Mutating a minibinder against a Fredinandcohnia MaoC/PaaZ domain protein

The target is a MaoC/PaaZ C-terminal domain-containing protein from Fredinandcohnia, possibly represented here by a single domain.

Target sequence: MQWSEFEIDQELKPLVKPPIEKVHLVQYAGASGDFNLIHTDEETAKNAGLPGVIAHGMLSVGYIGQLLTNLAGNKGFVSNLNVRFTGMVFPGDVVTCRAKVVAKDEVNRTVVFKISSETPEKQVITGDATITFYHE

Starting binder: MPFDGDYSTFSLRADEDGNVIVTADDVTLTLSPEEVRELLEAHRKAAGYETGISFIAEIEARLRAAR

Predicted structure:
Amino acid sequence: MQWSEFEIDQELKPLVKPPIEKVHLVQYAGASGDFNLIHTDEETAKNAGLPGVIAHGMLSVGYIGQLLTNLAGNKGFVSNLNVRFTGMVFPGDVVTCRAKVVAKDEVNRTVVFKISSETPEKQVITGDATITFYHE
Amino acid sequence: MPFDGDYSTFSLRADEDGNVIVTADDVTLTLSPEEVRELLEAHRKAAGYETGISFIAEIEARLRAAR
């Protein structure tokens, strides 16, 4: 999208990911180097006090990254991202990522978003992000 | 959870020189413009991931190495 296409209080189309599968957690383990068995082995996760394996927390940041890079396209880049982790994601969960425009700056060509990700049961990430747009 | 949920916060900021400063809790990592370009190129859509997801995965790998 172009800088001029964003409006204050605009809620962007959410990114809705397919239900998390254990194979996706194995793929992320390979991509990130995080081979902690709480993400891939049910017995290890249960011995650690979890109901079962959980997704990597940073995978949900990756989904936010997908949303933001899709919004920026080839016309800008993510120049700032701040997140707080507030929950876990389990296999079978659908993660929904949302962005709302909270500020724009014409001189610096920035758009600031309030961002979140959630499952039907709870919020997983909250924070803010900035996209800086190139001059046309 | 000692291994997952260790992060309370995560931030990423681009500076004026094109460096990317990453902070996960108390761990700080600075990526040069060259390193950022390499990360974006090295993680084409391998295993069906979008560029944004691949970029975050590489950042996590470097954060884990820095701990």

Every structure and outcome below was computed rather than measured, so effects on binding are at best a model's informed guesses.

1. The first round mutated the binder's arginine 13 to leucine, glutamate 58 to serine and alanine 61 to arginine. Arg13 had grazed target Ser79 and Asn80, Glu58 had no lasting contact, and Ala61 lay against target Ser32. The mutations were predicted to be tolerated, without gain, and the starting design remained the parent. Leu13 met target Asn80 and Arg61 hydrogen-bonded to the target backbone at Gly30 through Ser32, but extra contacts alone evidently guaranteed nothing.

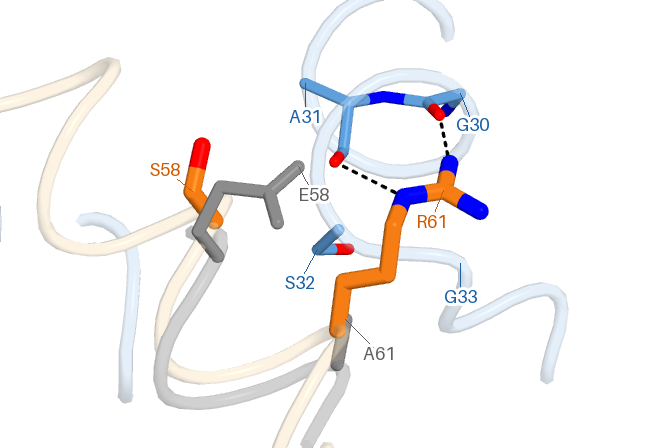
Alanine 61 to arginine and glutamate 58 to serine by target Gly30 through Gly33, with old side chains gray, new ones orange and target residues blue. In every panel, a dashed line is a polar contact in that particular model; some don't hold up in repeat predictions, and the text doesn't count them.

2. Next came arginine 13 to lysine, alanine 47 to leucine and isoleucine 56 to proline. Ala47 had brushed target Gln27, while Ile56, in the binder's second helix, covered target Met58, Val61 and Gly62. The modelled interaction got weaker. Pro56 reached target Tyr28 but left Val61, and binder Ile53 lost target Gly62 and Tyr63. Proline lacks the backbone NH that helices use, so it may have disturbed this one.

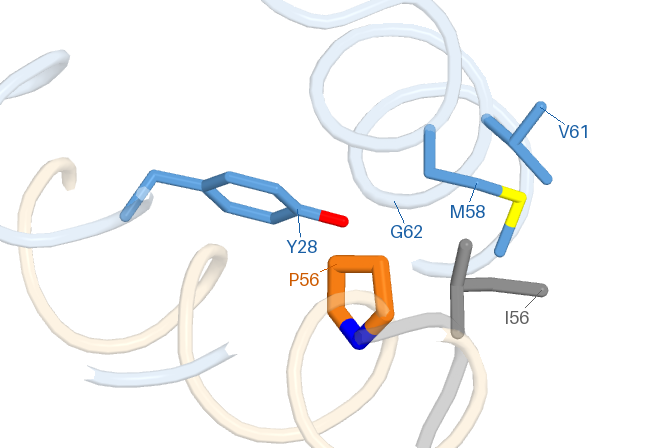
Isoleucine 56 to proline, with target Tyr28, Met58, Val61 and Gly62.

3. This round combined phenylalanine 3 to leucine with glutamate 60 to histidine. Phe3 had skimmed target Ile38; helical Glu60 hydrogen-bonded to target Tyr28 and touched Ser32 and Met58, but sat near the negatively charged Asp34. The pair was a far better predicted binder and became the parent. Leu3 made little contact, whereas His60 hydrogen-bonded to both target Tyr28 and Asp34. Replacing charge repulsion with a hydrogen bond was the likeliest benefit, though neither mutation was tested alone.

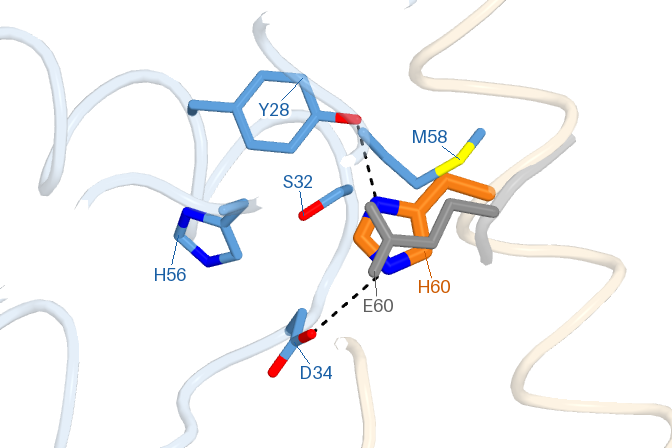
Glutamate 60 to histidine, with target Tyr28, Ser32, Asp34, His56 and Met58.

4. Two binder loop residues changed, aspartate 4 to glutamine and glutamate 50 to valine. Asp4 had only just reached target Asn36, and Glu50 rested on target Gln66. The calculation disfavored the pair. Gln4 gained a backbone hydrogen bond to Asn36 and Val50 still met Gln66, but binder Ala47 and Tyr49 lost their hydrogen bonds to target Gln27 and Tyr28. The branched valine may have reshaped that loop.

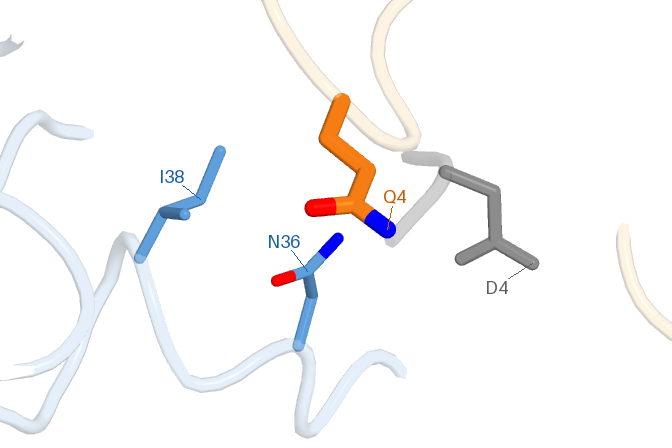
Aspartate 4 to glutamine near target Asn36 and Ile38, with the old binder laid onto the new pose.

5. The mutations were leucine 12 to phenylalanine, arginine 13 to leucine and isoleucine 56 to lysine. Leu12, in the binder's first strand, had paired backbones with target Leu81, Arg13 made only glancing contact, and Ile56 lay on target Val61 and Gly62. This variant underperformed badly in silico. It could not be placed reliably on the target, leaving no contacts to interpret. Since Leu13 had been tolerated earlier, suspicion fell on the bulky ring at 12 or a charge facing a nonpolar patch at 56.

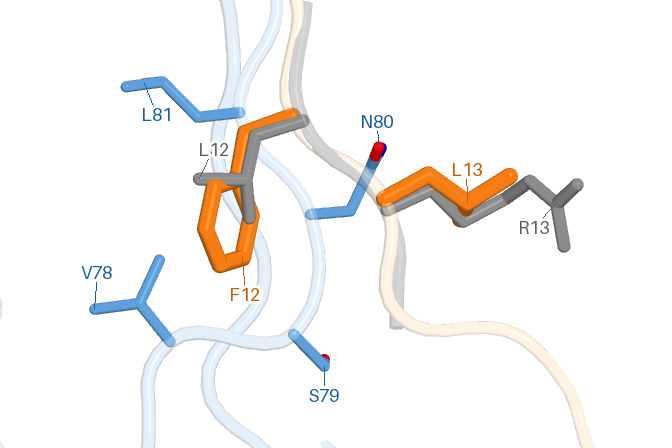
Leucine 12 to phenylalanine and arginine 13 to leucine, beside target Val78 through Leu81.

6. Here the round took phenylalanine 10 to leucine, tyrosine 49 to phenylalanine and glutamate 50 to lysine. Phe10 had spread from the binder's strand across target Met58, Val61, Leu81, Val83 and Phe85. Tyr49 touched target Gln27, Tyr28 and Ala31, and Glu50 touched Gln66. The set was predicted to be damaging. Leu10 kept its backbone bond to target Val83 but lost side-chain packing there and at Leu81, while Phe49 and Lys50 made no lasting contact. Leucine probably underfilled the hydrophobic patch, although the loop changes could also have mattered.

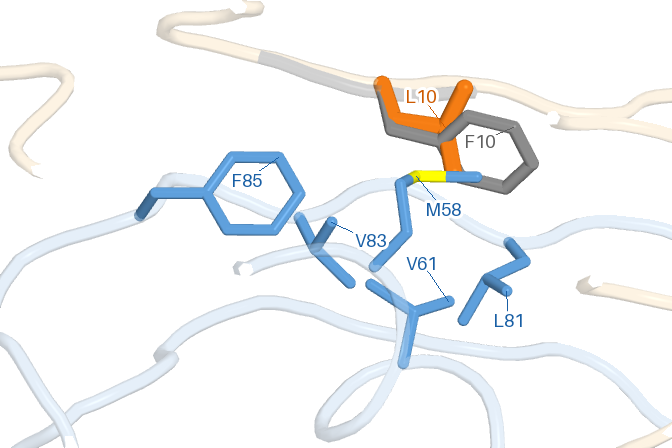
Phenylalanine 10 to leucine, with target Met58, Val61, Leu81, Val83 and Phe85.

7. The binder then received glycine 5 to alanine and alanine 61 to asparagine. Gly5 had no persistent target contact, and Ala61 sat on target Ser32. The modelled interaction was essentially unchanged, and the parent stayed. Ala5 remained uninvolved, and Asn61 added a hydrogen bond to the backbone of Ser32. Such a bond may merely replace one to water.

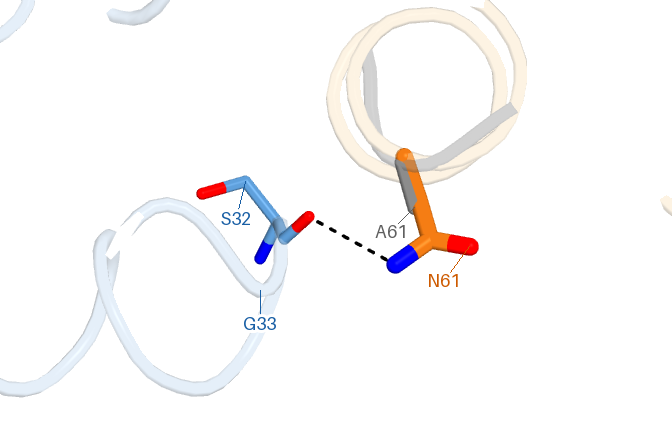
Alanine 61 to asparagine, beside target Ser32 and Gly33.

8. Leucine 12 to methionine was combined with glutamate 50 to lysine and glycine 52 to lysine. Leu12 had paired with target Leu81, Glu50 met target Gln66, and Gly52, in the second helix, hovered near target Gly62, Gly65, Gln66 and Thr69. The result was a poorer predicted binder. Met12 kept the pairing and Lys52 took over contact with Gln66 from position 50, but binder Ala47 and Tyr49 again lost their hydrogen bonds. Neighboring lysines may have unsettled the loop.

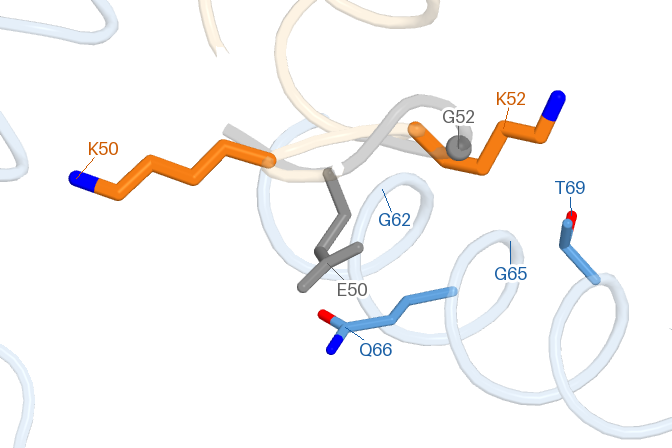
Glycine 52 to lysine and glutamate 50 to lysine, with target Gly62, Gly65, Gln66 and Thr69.

9. This round introduced alanine 14 to lysine, tyrosine 49 to histidine and glycine 52 to alanine. Ala14 had paired with target Ser79, Tyr49 lay on target Gln27, Tyr28 and Ala31, and Gly52 scarcely reached the target helix. The variant outperformed the parent in silico and replaced it. Lys14 added packing on target Phe77, His49 switched to a backbone hydrogen bond with target Gln66, and Ala52 settled on Gly65 and Gln66. Alanine plausibly filled a small gap and steadied the binder's helix, but the credit could not be divided.

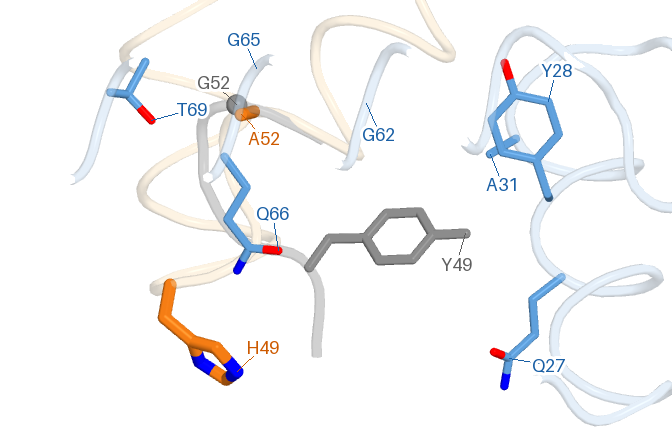
Glycine 52 to alanine and tyrosine 49 to histidine, with target Gln27, Tyr28, Ala31, Gly62, Gly65, Gln66 and Thr69.

10. The next mutations were serine 8 to valine, isoleucine 53 to aspartate and alanine 57 to isoleucine. Ser8 had bonded backbone to backbone with target Phe85, Ile53 covered target Gly62 and Tyr63, and Ala57 nestled against target Tyr28, Ala31 and Ser32. The modelled interaction became much weaker. Val8 and Ile57 kept those partners, but Asp53 left Tyr63 and hydrogen-bonded to target Thr69, while binder Ala52 moved onto Gly62 and Tyr63. The helix apparently shifted, perhaps to avoid burying a charge or to accommodate the larger Ile57.

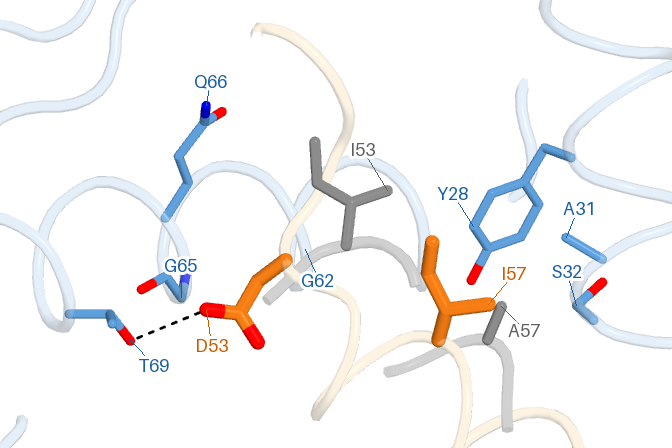
Isoleucine 53 to aspartate and alanine 57 to isoleucine, with target Tyr28, Ala31, Ser32, Gly62, Gly65, Gln66 and Thr69.

11. Tyrosine 7 to lysine came with glutamate 50 to lysine and alanine 52 to isoleucine. Loop residue Tyr7 had rested on target Met58 and Phe85, Glu50 grazed target Lys17 and Gln66, and Ala52 met Gly65 and Gln66. The combination was disfavored by the calculation. Ile52 additionally reached target Thr69, but Lys50 had no stable contact, and Lys7 only brushed target Arg84 and Phe85. Losing the aromatic cover over Met58 and Phe85 was a plausible cost.

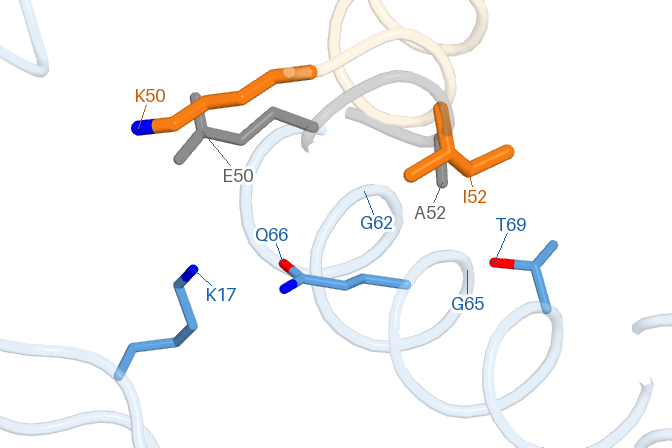
Alanine 52 to isoleucine and glutamate 50 to lysine, with target Lys17, Gly62, Gly65, Gln66 and Thr69.

12. The round changed serine 8 to aspartate and glutamate 58 to phenylalanine. Ser8 had held target Phe85 through its backbone, while Glu58 had no regular partner on the target. This pair underperformed in silico. Asp8 kept the bond and Phe58 stayed off the interface, though binder Lys14 lost packing on target Ser79 and His49 lost its bond to target Gln66. The local contacts did not explain the result.

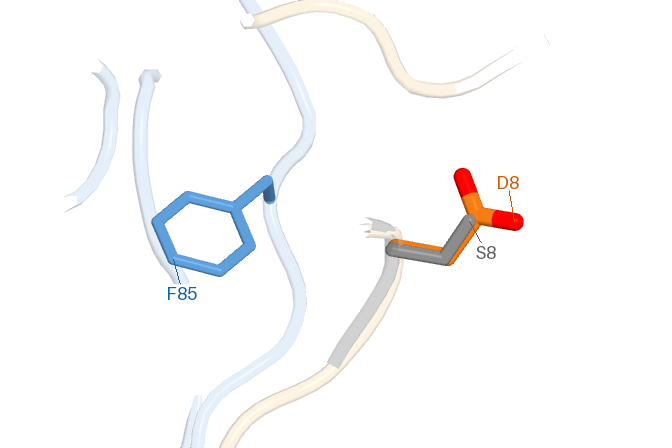
Serine 8 to aspartate, beside target Phe85.

13. In the second helix, the mutations were alanine 57 to glutamate and histidine 60 to glutamate. Ala57 had fitted against target Tyr28, Ala31 and Ser32, and His60 bridged target Tyr28 and Asp34. They were predicted to be severely damaging. Glu57 lost Ser32, and Glu60 kept the bond to Tyr28 but once more put a negative charge beside Asp34. That repulsion fitted the interpretation of round 3, though Glu57 may have added to the harm.

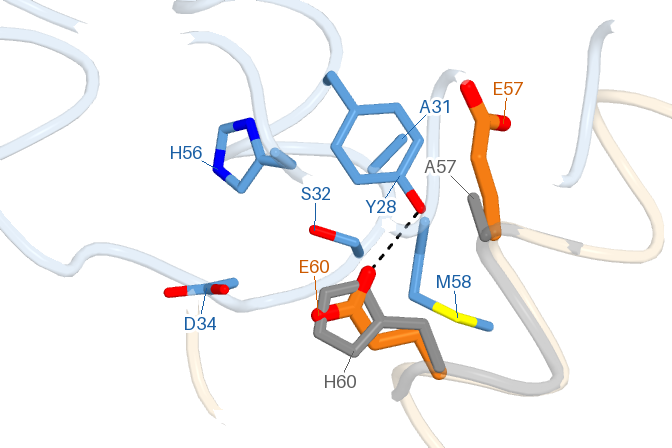
Histidine 60 to glutamate and alanine 57 to glutamate, with target Tyr28, Ala31, Ser32, Asp34, His56 and Met58.

14. The binder next took leucine 3 to glutamate, lysine 14 to leucine and alanine 61 to threonine. In this parent, Leu3 lay on target Thr86 and Gly87, Lys14 on Phe77 and Ser79, and Ala61 on Ser32. Predicted binding was poorer. Leu14 preserved its contacts and Thr61 hydrogen-bonded to the backbone of Ser32, but Glu3 came away from the target. Losing that nonpolar contact may have contributed, as may the broken bond between binder His49 and target Gln66.

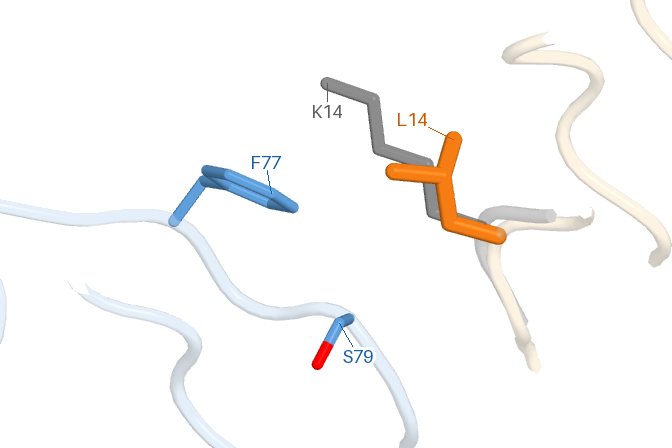
Lysine 14 to leucine, with target Phe77 and Ser79.

15. Serine 8 to aspartate returned, now with glutamate 16 to aspartate. Ser8 had its backbone bond to target Phe85, and Glu16 had no consistent contact. The calculation showed no real preference, so the parent was retained. Asp8 again kept the bond, which needs no particular side chain, and Asp16 stayed clear of the target. This pointed to Phe58 as the liability in round 12, perhaps through an effect on the binder's own fold.

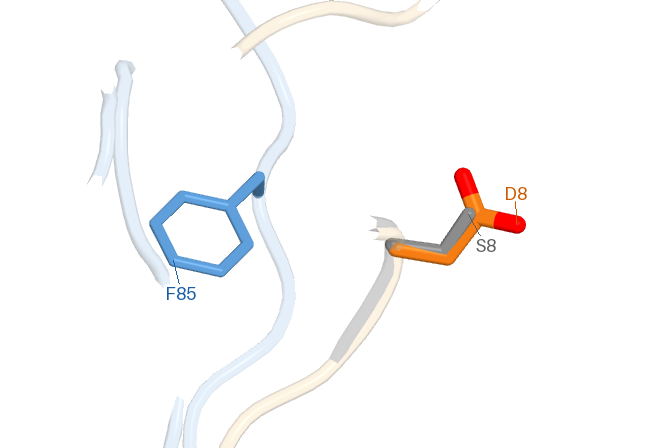
Serine 8 to aspartate, next to target Phe85.

16. This round made leucine 3 to phenylalanine, lysine 14 to leucine and histidine 60 to glutamate. Leu3 had touched target Thr86 and Gly87, Lys14 touched Phe77 and Ser79, and His60 bonded to Tyr28 and Asp34. The modelled interaction weakened sharply. Leu14 kept its partners, but Phe3 only skimmed target Ile38, and Glu60 faced Asp34 again. Glu60 was the one mutation shared with round 13, which strengthened the case for charge repulsion.

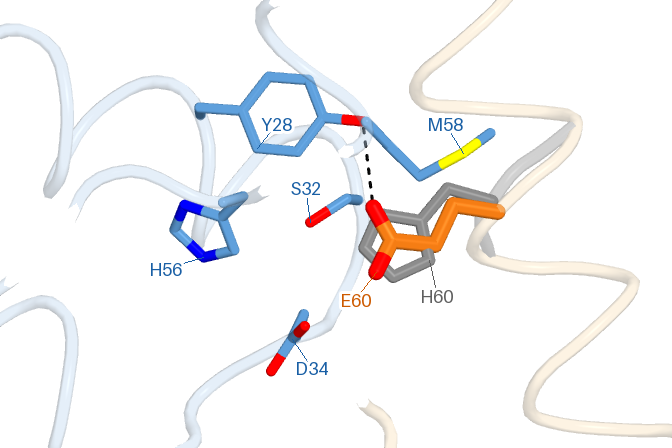
Histidine 60 to glutamate, with target Tyr28, Ser32, Asp34, His56 and Met58.

17. The mutations here were alanine 61 to leucine and arginine 64 to lysine. Ala61 had touched target Ser32, while Arg64 formed a salt bridge with target Asp34 and a hydrogen bond to the backbone of Gly33. Both were predicted to be tolerated, with no advantage over the parent. Leu61 still met Ser32, and Lys64 lay on Gly33 and Asp34 without either polar bond. Those bonds were apparently dispensable, at least while a positive charge stayed nearby.

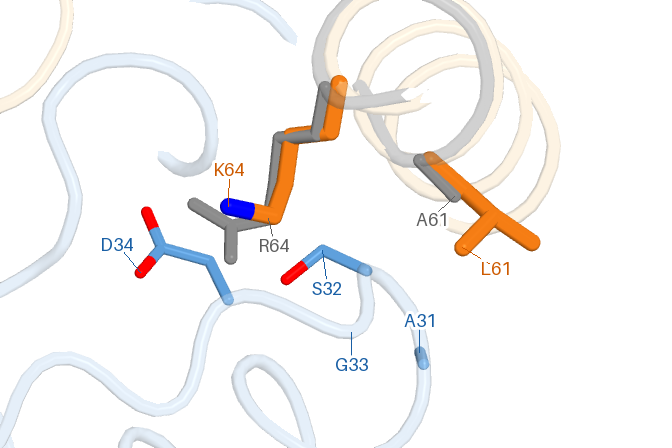
Arginine 64 to lysine and alanine 61 to leucine, with target Ala31 through Asp34.

The best design was the one from round 9, a far better predicted binder than the start, with a confidently modelled interface. It carried Leu3 and His60 from round 3, together with Lys14, His49 and Ala52.

Final binder: MPLDGDYSTFSLRKDEDGNVIVTADDVTLTLSPEEVRELLEAHRKAAGHETAISFIAEIHARLRAAR

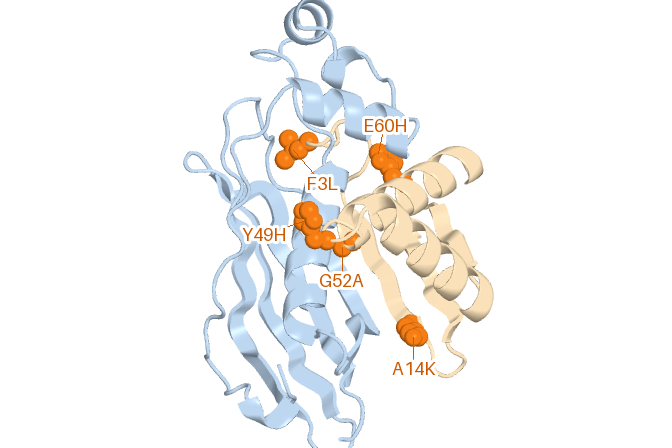
The whole final complex, with the target pale blue, the binder pale orange and side chains that differ from the start as orange spheres.

Most mutations came in groups, so preferences at single positions remain inferences. The predictions favor a binder that pairs its backbone at positions 8, 10, 12 and 14 with target Phe85, Val83, Leu81 and Ser79, with aromatic Tyr7 and Phe10 covering the hydrophobic surface around target Met58 and Phe85. Along the binder's second helix, they favor small residues at 52 and 57 and nonpolar isoleucines at 53 and 56, against target Val61 through Gln66 and Tyr28 through Ser32. The clearest preference is at binder position 60, where histidine can hydrogen-bond to both target Tyr28 and Asp34. Leucine at 3 and a positive residue at 64 fit the favored design, while position 61 accepts varied side chains. The predictions argue against glutamate at 60 above all and, less certainly, against charges at 53, 56 or 57, proline at 56, and replacing Tyr7, Phe10, Leu12 or Glu50.